A largely helical protein surface poses a problem of mixed chemistry. Its nonpolar side chains lie among charged and polar ones, so a binder that covers the first kind must also accommodate the second, which are costly to remove from water. The surface in this case belonged to Tctex-1 from Coemansia, and the binder was an antibody Fv. All structures and changes in binding came from a computational model that judged predicted interfaces, and none was measured.

Target sequence: MSTDTAGTAPPDGLGYSVADIHKILRASVELAITPGEYRHAQLPTLHTNITTYADKKLAQLRPPNCKSIVTCTLVQNTGAGFHLANAMHWDGERDSVTTYKHETDGLVAVVSAYMVRCQ

Starting design: VH: QVQLQQSGPRLVRPSQTLSLTCAISGDSISRSGSLWSWIRQSPSRGLEWLGRTYVIIVGYDDYAVSVKSRITVNPDTSRNQFTLQLNSVTPEDTALYYCARMRLIFGSSSMYLDYWGQGTLVTVSS VL: QSALTQPASVSGSPGQSITISCTGTSSDVELIDELSWYQQHPDKAPKVLLYEVSKRPSGVSSRFSGSKSGNTASLTISGLQAEDQADYHCSSEANLIDFVFGGGTKLTVL

Here is the predicted structure of the unmutated complex.
Amino acid sequence: MSTDTAGTAPPDGLGYSVADIHKILRASVELAITPGEYRHAQLPTLHTNITTYADKKLAQLRPPNCKSIVTCTLVQNTGAGFHLANAMHWDGERDSVTTYKHETDGLVAVVSAYMVRCQ
Amino acid sequence: QVQLQQSGPRLVRPSQTLSLTCAISGDSISRSGSLWSWIRQSPSRGLEWLGRTYVIIVGYDDYAVSVKSRITVNPDTSRNQFTLQLNSVTPEDTALYYCARMRLIFGSSSMYLDYWGQGTLVTVSS
Amino acid sequence: QSALTQPASVSGSPGQSITISCTGTSSDVELIDELSWYQQHPDKAPKVLLYEVSKRPSGVSSRFSGSKSGNTASLTISGLQAEDQADYHCSSEANLIDFVFGGGTKLTVL
């Protein structure tokens, strides 16, 4: 989207759809992870593939004054469980976090996108 | 060697549904990093991408804005094929239709179409 | 309206080098950085020549090369041969979802 209107800011809300972010995160994980066996040596490659895909697609979506942070947590699914939490002190009308969890028999993947306005 | 073989009717009446099938050999429709697309070509509009299926991501398929209200791309993993359905066709939907494999390059997140079907000329007329 | 603009036709003589341009309608560098090129002979499906501006898939002749400058990607065909007479299309992903093609360029070998 291109606008040439002087003094006009992007829409007051987020400037993007959270549903679109969720689609990006889901695709980043599900396209990268092959069903089946867990292989610990492959995790660095999966991590890179997931975060690079998400980062590039988010760049096409976010407004000019918005920065994004993508996190990706990959854990072997042994049944032991784990906990992951976030705390943010920000403007809930302009900033957002979207998380997608994907679970297979051998692997749990949690990917988050933090979208933060810089002004 | 990957090959895409198209089949389906060549003549469709206005207001009916255009339905085409693309059968895949030499590859699995469920292969990670591959998406499956339909493209059409006409003298007036050139090549137009219509949509793609991600196969393993249910309900996530992407469609071109120009046709998104009328199009569905359906994978059939048991037969290793995918179909195009385009509803409510008009003579403006007359075109040469192609299926193609869309390759995702994870390092750059770029996409390109590396294998194409042979093409099916579909005429929409009374 | 297409986000990618190509000349309608170009021509060259055997043995020469020719260049086909593809220009984005925005100054978005990422659109041009992901650009691919396709060759299409009459009555045949397109065949990919280049992806990511300049990378050649296995089996594509080194006579085909790609470059970019600013908002414009270029396909260069060196040592022009009669069988290079075809339509050439550029393409890229646009607007997160859409995969778009340029209008195509007809290459005539004189």

The prefixes H: and L: mark the binder's heavy and light chains, and target residues carry no prefix. Numbering runs sequentially along each chain and follows no antibody scheme. Each round compared a variant with the parent, the best design up to that point.

Round 1 changed S to F at position H:32 in CDR-H1 and Y to W at position H:60 in CDR-H2, and the binder carrying both was predicted to underperform the parent. Each change added aromatic bulk and removed a hydroxyl group. Neither the starting design nor the variant could be placed reliably on the target, so no contacts explained the result. The changes were dropped.

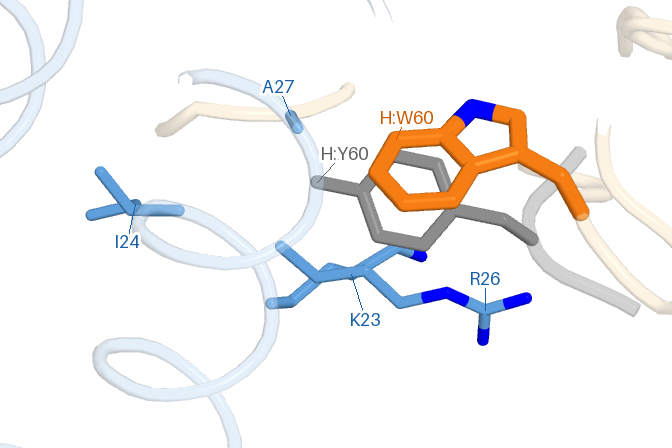
Y to W at position H:60, with the old side chain in gray, the new one in orange, and target residues K23, I24, R26 and A27 in blue. Throughout, dashed lines are the polar contacts of just the one model drawn; the text goes by what most predictions agree on, which may be fewer bonds.

In round 2, with Y to E at position H:60 and E to D at position L:93 in CDR-L3, the model expected binding to hold. One change replaced a ring with a carboxylate, and the other shortened an acidic side chain. The binding geometry remained uncertain, so the tie said little about either position, and the parent was kept.

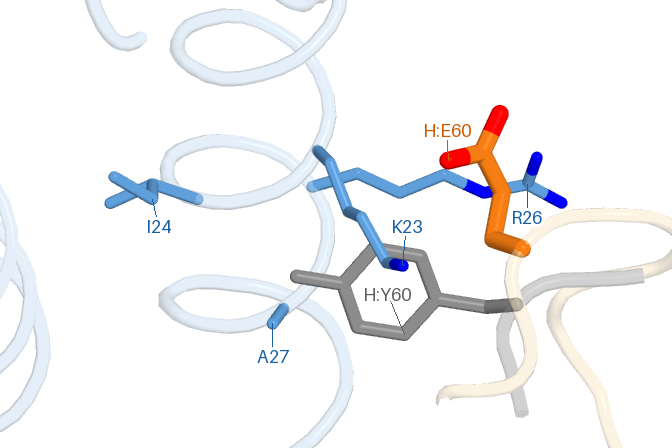
Y to E at position H:60, with target residues K23, I24, R26 and A27.

Given G to K at position H:107 and S to D at position H:109 in round 3, the binder ended up with worse predicted binding. Two small, neutral residues of CDR-H3 had become charged. Charges are expensive to bury without partners, but with neither complex well defined, that explanation remained conjecture. The starting design stayed as the parent.

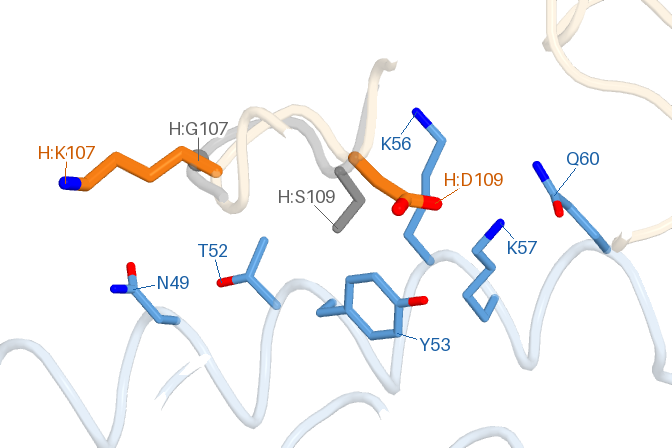
G to K at position H:107 and S to D at position H:109, with target residues N49, T52, Y53, K56, K57 and Q60.

In round 4, binding after V to P at position H:58 was computed to be stronger. The binder now took up a definite position on the target, although H:P58 itself only grazed R26. Proline restricts the backbone, so it may have helped by shaping CDR-H2. Nearby, H:Y60 lay against K23 and A27 and formed a hydrogen bond with Y53. This variant became the parent.

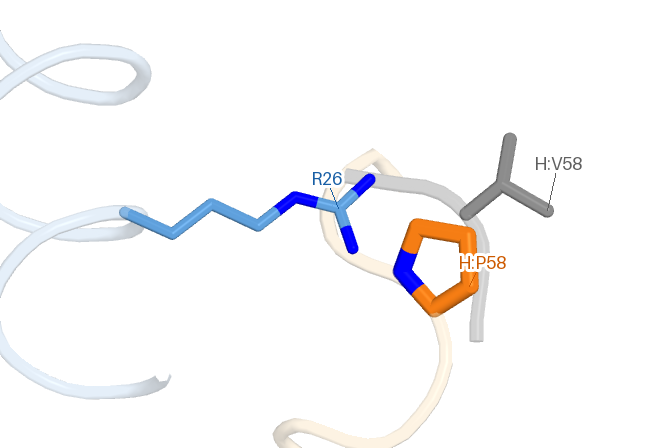
V to P at position H:58, with target residue R26.

The round 5 variant, with I to P at position H:56 in CDR-H2 and F to P at position H:106 in CDR-H3, was modelled as about as good a binder as the parent. H:I56 had brushed E30, whereas the proline had no lasting contact. H:F106 had rested on L31, A32 and N49, and its replacement only just reached N49. H:S109 also lost its hydrogen bonds to Y53 and K56. Possibly in compensation, L:L96 met D20, and H:R52 no longer sat near the like charge of K57. Neither change was retained.

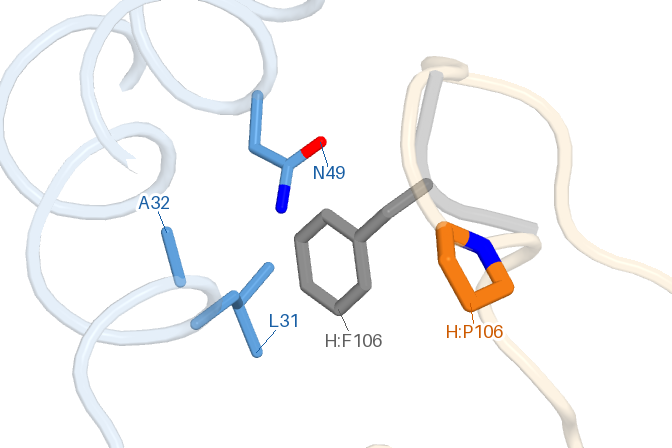
F to P at position H:106, with target residues L31, A32 and N49.

In round 6, the binder carrying Y to I at position H:60 was predicted to fall short of the parent. The tyrosine had combined packing against K23 and A27 with a hydrogen bond to Y53, and without it the complex lost its clear arrangement. Isoleucine is nonpolar but shorter and has no hydroxyl, which suggested that hydrophobicity alone was insufficient here. The tyrosine stayed.

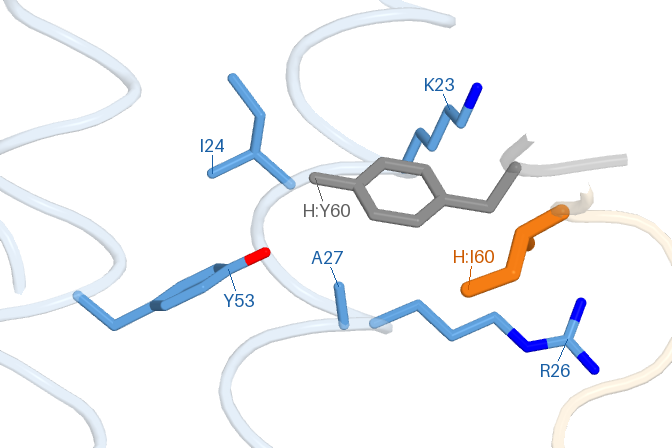
Y to I at position H:60, with target residues K23, I24, R26, A27 and Y53.

For G to A at position H:107 and S to V at position H:109, in round 7, the model expected little change in binding. The glycine had skimmed N49 and T52, and the alanine skimmed only T52. H:S109 had packed against Y53 and K56, hydrogen bonding to the backbone of Y53 and through its own backbone to K56. Valine gave up those bonds but extended the packing to T52, while H:F106 gained contact with Y53. The exchange of polar for nonpolar contacts appeared roughly even, and the parent stood.

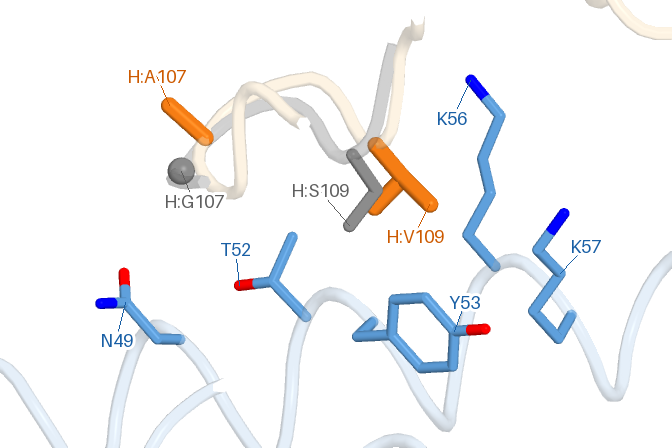
G to A at position H:107 and S to V at position H:109, with target residues N49, T52, Y53, K56 and K57.

With Y to V at position H:60 in round 8, the binder came out worse in predicted binding. The tyrosine's contacts with K23, A27 and Y53 again gave way to an uncertain complex. Valine is smaller still than isoleucine and presumably could not span those residues either. The change was discarded.

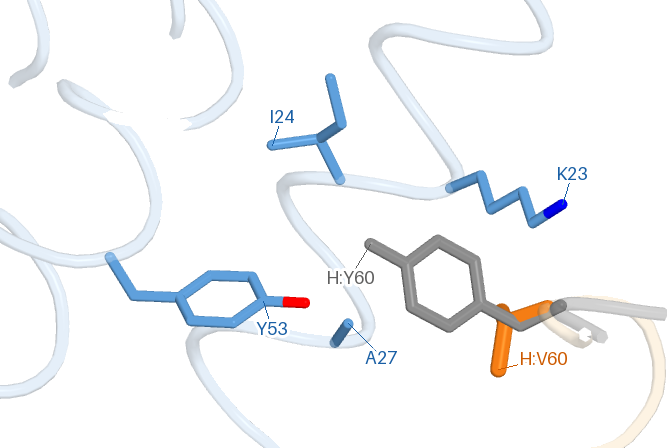
Y to V at position H:60, with target residues K23, I24, A27 and Y53.

In round 9, binding after P to W at position H:58 and F to W at position H:106 was computed to be weaker. The proline beside R26 and the phenyl ring on L31, A32 and N49 had both become bulky indoles, and the variant had no dependable placement. Either a looser CDR-H2 or crowding at CDR-H3 could have been responsible. The parent was unchanged.

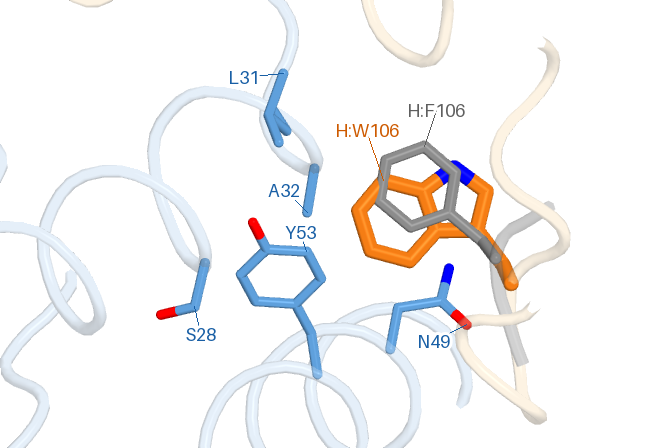
F to W at position H:106, with target residues S28, L31, A32, N49 and Y53.

The round 10 variant, with S to L at position H:109 and I to N at position L:97 in CDR-L3, was modelled as a far better binder than the parent. Leucine traded the serine's hydrogen bonds for packing across T52, Y53 and K56, whose methyl group, ring and methylene chain all offer nonpolar surface. L:N97 lay against the similarly polar Q60, where the isoleucine had made no persistent contact.

Elsewhere, H:D62 formed a salt bridge with K57, and the close approach of H:R52 to that lysine was relieved. The H:I56 backbone hydrogen bonded to R26, and H:F106 reached Y53. Against these gains, H:L104 left L31 and L:E34 lost its salt bridge with K56. Valine had touched the same residues as leucine in round 7 without a net benefit, and neither of the present changes was tested alone, so the credit belonged to the pair. Both passed into the new parent.

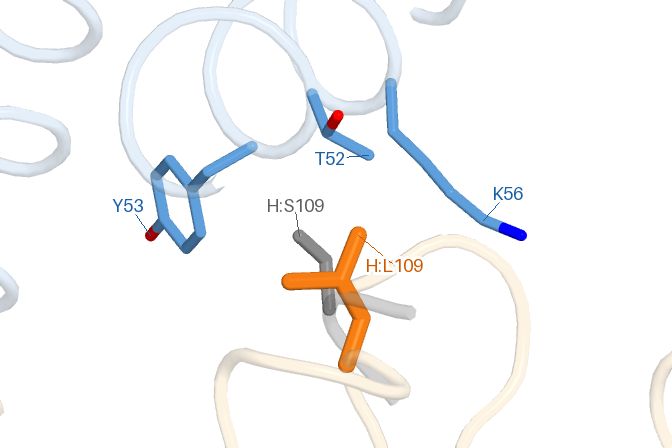
S to L at position H:109, with target residues T52, Y53 and K56.

In round 11, the binder carrying L to T at position H:104 in CDR-H3 and L to I at position L:96 in CDR-L3 was predicted to underperform the parent by a wide margin. H:L104 had leaned on Y53, while L:L96 had covered Y53, K56 and K57 and made a backbone hydrogen bond to K57. The variant could not be positioned with confidence. Both replacements branch at the beta carbon, and threonine is also shorter and more polar, so either may have spoiled the fit around Y53. Both leucines were kept.

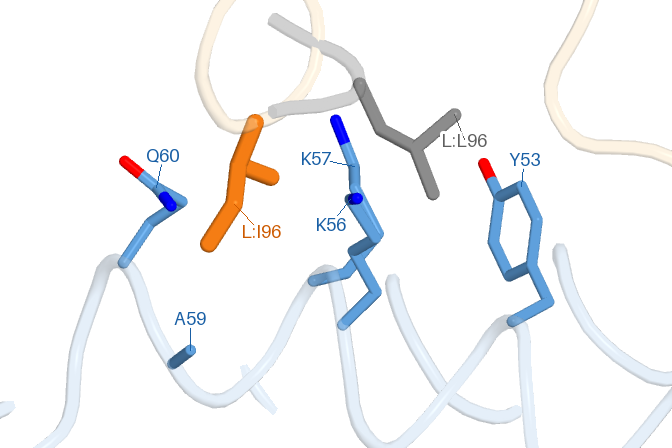
L to I at position L:96, with the variant laid onto the parent's pose beside target residues Y53, K56, K57, A59 and Q60.

For Y to V at position H:60 and L to G at position H:109, in round 12, the model expected binding to fall steeply. In this parent, H:Y60 had contacted K23, I24, A27 and K57 as well as hydrogen bonding to Y53, and H:L109 had covered T52, Y53 and K56. Cutting back both side chains left no well-defined complex, probably because two loops lost support at once. Neither change went forward.

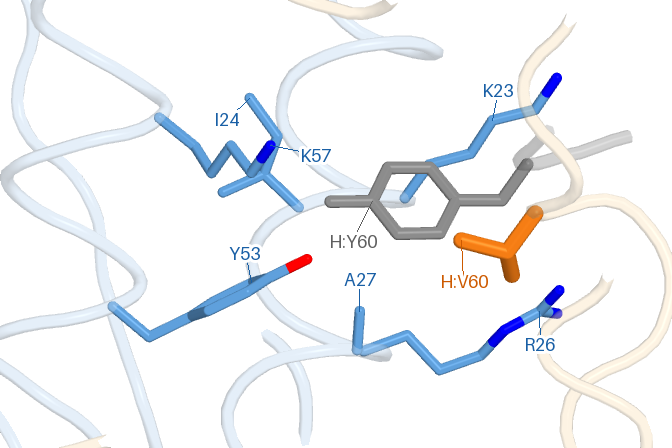
Y to V at position H:60, with target residues K23, I24, R26, A27, Y53 and K57.

Given G to Q at position H:59 in CDR-H2 and L to A at position L:96 in round 13, the binder ended up with far worse predicted binding. The glycine had only grazed K23, whereas the leucine had spread over Y53, K56 and K57. The variant's geometry was unresolved. Alanine may have been too short to replace that packing, though the loss of glycine's backbone freedom could also have mattered. The parent was retained.

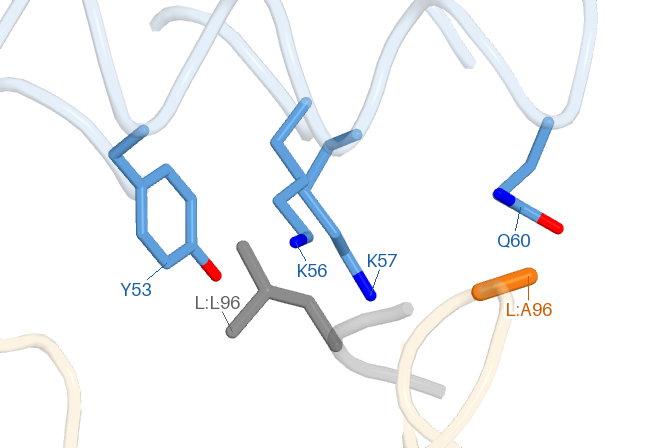
L to A at position L:96, with the variant laid onto the parent's pose beside target residues Y53, K56, K57 and Q60.

In round 14, binding after G to T at position H:33 in CDR-H1 and G to W at position H:59 was computed to be weaker. H:T33 lost the glycine's light touch on L31. H:W59, replacing a glycine at the fringe of K23, packed against R26, A27 and E30 and hydrogen bonded to E30. The binder also shifted: H:I57 moved from R26 to E30 and L31, H:L109 reached K57, H:Y60 left I24, and the H:I56 backbone lost its bond to R26. The new contacts seemed to have come at the expense of the existing fit, and the variant was set aside.

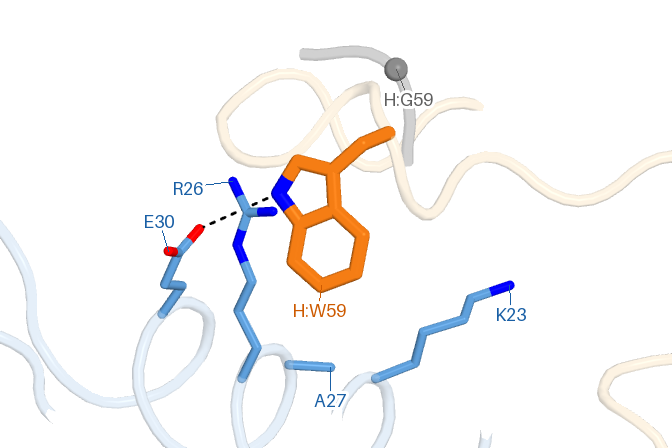
G to W at position H:59, with the parent laid onto the variant's pose beside target residues K23, R26, A27 and E30.

The round 15 variant, with I to D at position H:56 and G to T at position H:107, was modelled as a better binder than the parent. H:D56 kept the backbone hydrogen bond to R26 but gave up the isoleucine's packing on E30. H:T107 brushed T52 and K56, where glycine had brushed N49. A hydrogen bond appeared between the backbones of H:G33 and L31, and L:L96 moved from Y53 to Q60, while H:L109 left T52 and the salt bridge between H:D62 and K57 was lost. Aspartate may have suited the positive charge of R26, but these mixed contacts did not clearly explain the gain. Both changes were carried forward.

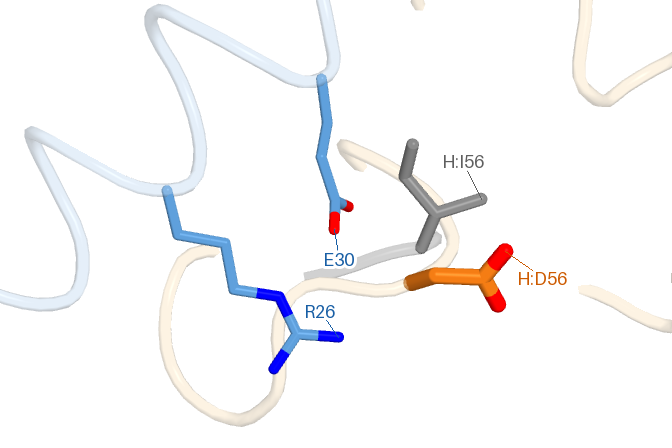
I to D at position H:56, with target residues R26 and E30.

In round 16, the binder carrying D to E at position L:98 was predicted to roughly match the parent. Neither version of this CDR-L3 residue engaged the target consistently, although H:L109 picked up a contact with K57. A tie was reasonable for a change that preserved charge outside the contact surface, and the aspartate stayed.

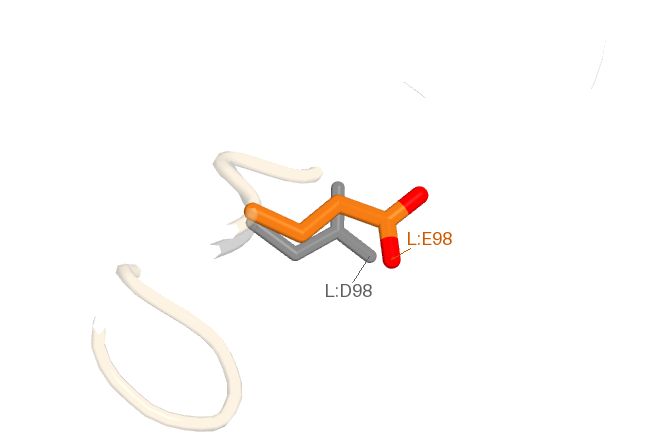
D to E at position L:98, with no target residue near enough to be drawn.

For Y to V at position H:60, in round 17, the model expected binding to fall sharply. The tyrosine had packed against K23, I24 and A27 and hydrogen bonded to Y53, and with valine the binder once more had no settled position. The changes accumulated elsewhere had apparently not made the tyrosine dispensable, and the parent was kept.

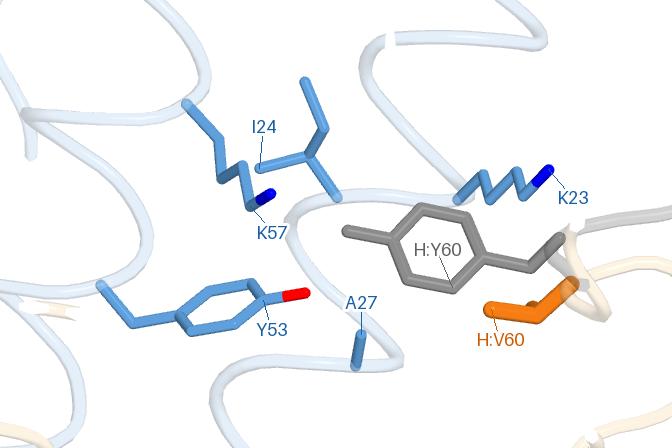
Y to V at position H:60, with target residues K23, I24, A27, Y53 and K57.

The best design overall was the round 15 variant, which differed from the start by H:D56, H:P58, H:T107, H:L109 and L:N97. It was predicted to bind far better than the starting design, and its interface was modelled with moderate confidence.

Final design: VH: QVQLQQSGPRLVRPSQTLSLTCAISGDSISRSGSLWSWIRQSPSRGLEWLGRTYVDIPGYDDYAVSVKSRITVNPDTSRNQFTLQLNSVTPEDTALYYCARMRLIFTSLSMYLDYWGQGTLVTVSS VL: QSALTQPASVSGSPGQSITISCTGTSSDVELIDELSWYQQHPDKAPKVLLYEVSKRPSGVSSRFSGSKSGNTASLTISGLQAEDQADYHCSSEANLNDFVFGGGTKLTVL

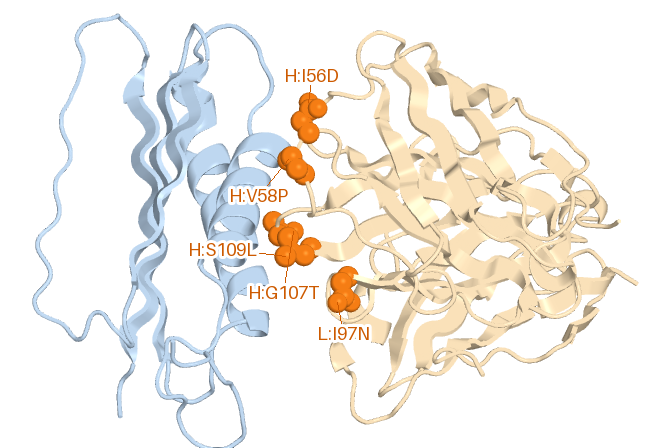
The whole final complex, with the target in pale blue, the binder in pale orange, and the side chains that differ from the start as orange spheres.

The predictions favored a binder that laid aromatic and aliphatic side chains across the target's helices, especially around Y53. The clearest preference was for tyrosine at H:60, with its ring on K23, I24 and A27 and its hydrogen bond to Y53. H:I57 packed against K23, R26 and A27, and H:Y54 against L31. From CDR-H3, H:L104 and H:F106 covered L31 and Y53, and H:L109 covered Y53 and K56, while L:L96 lay along K56, K57 and Q60. Hydrogen bonds completed the interface, from H:S32 to T34 and from the backbones of H:G33, H:D56, L:N95 and L:L96 to L31, R26, Q60 and K57, respectively.

Proline at H:58 was favored on its own, probably for the shape it gave the loop, whereas H:L109 with L:N97, and H:D56 with H:T107, were supported only as pairs. The predictions argued most directly against valine or isoleucine at H:60. On the evidence of paired changes, they also disfavored shorter or beta-branched replacements for the leucines at H:104 and L:96, larger residues in place of the glycines at H:33 and H:59, and tryptophans at H:58 and H:106.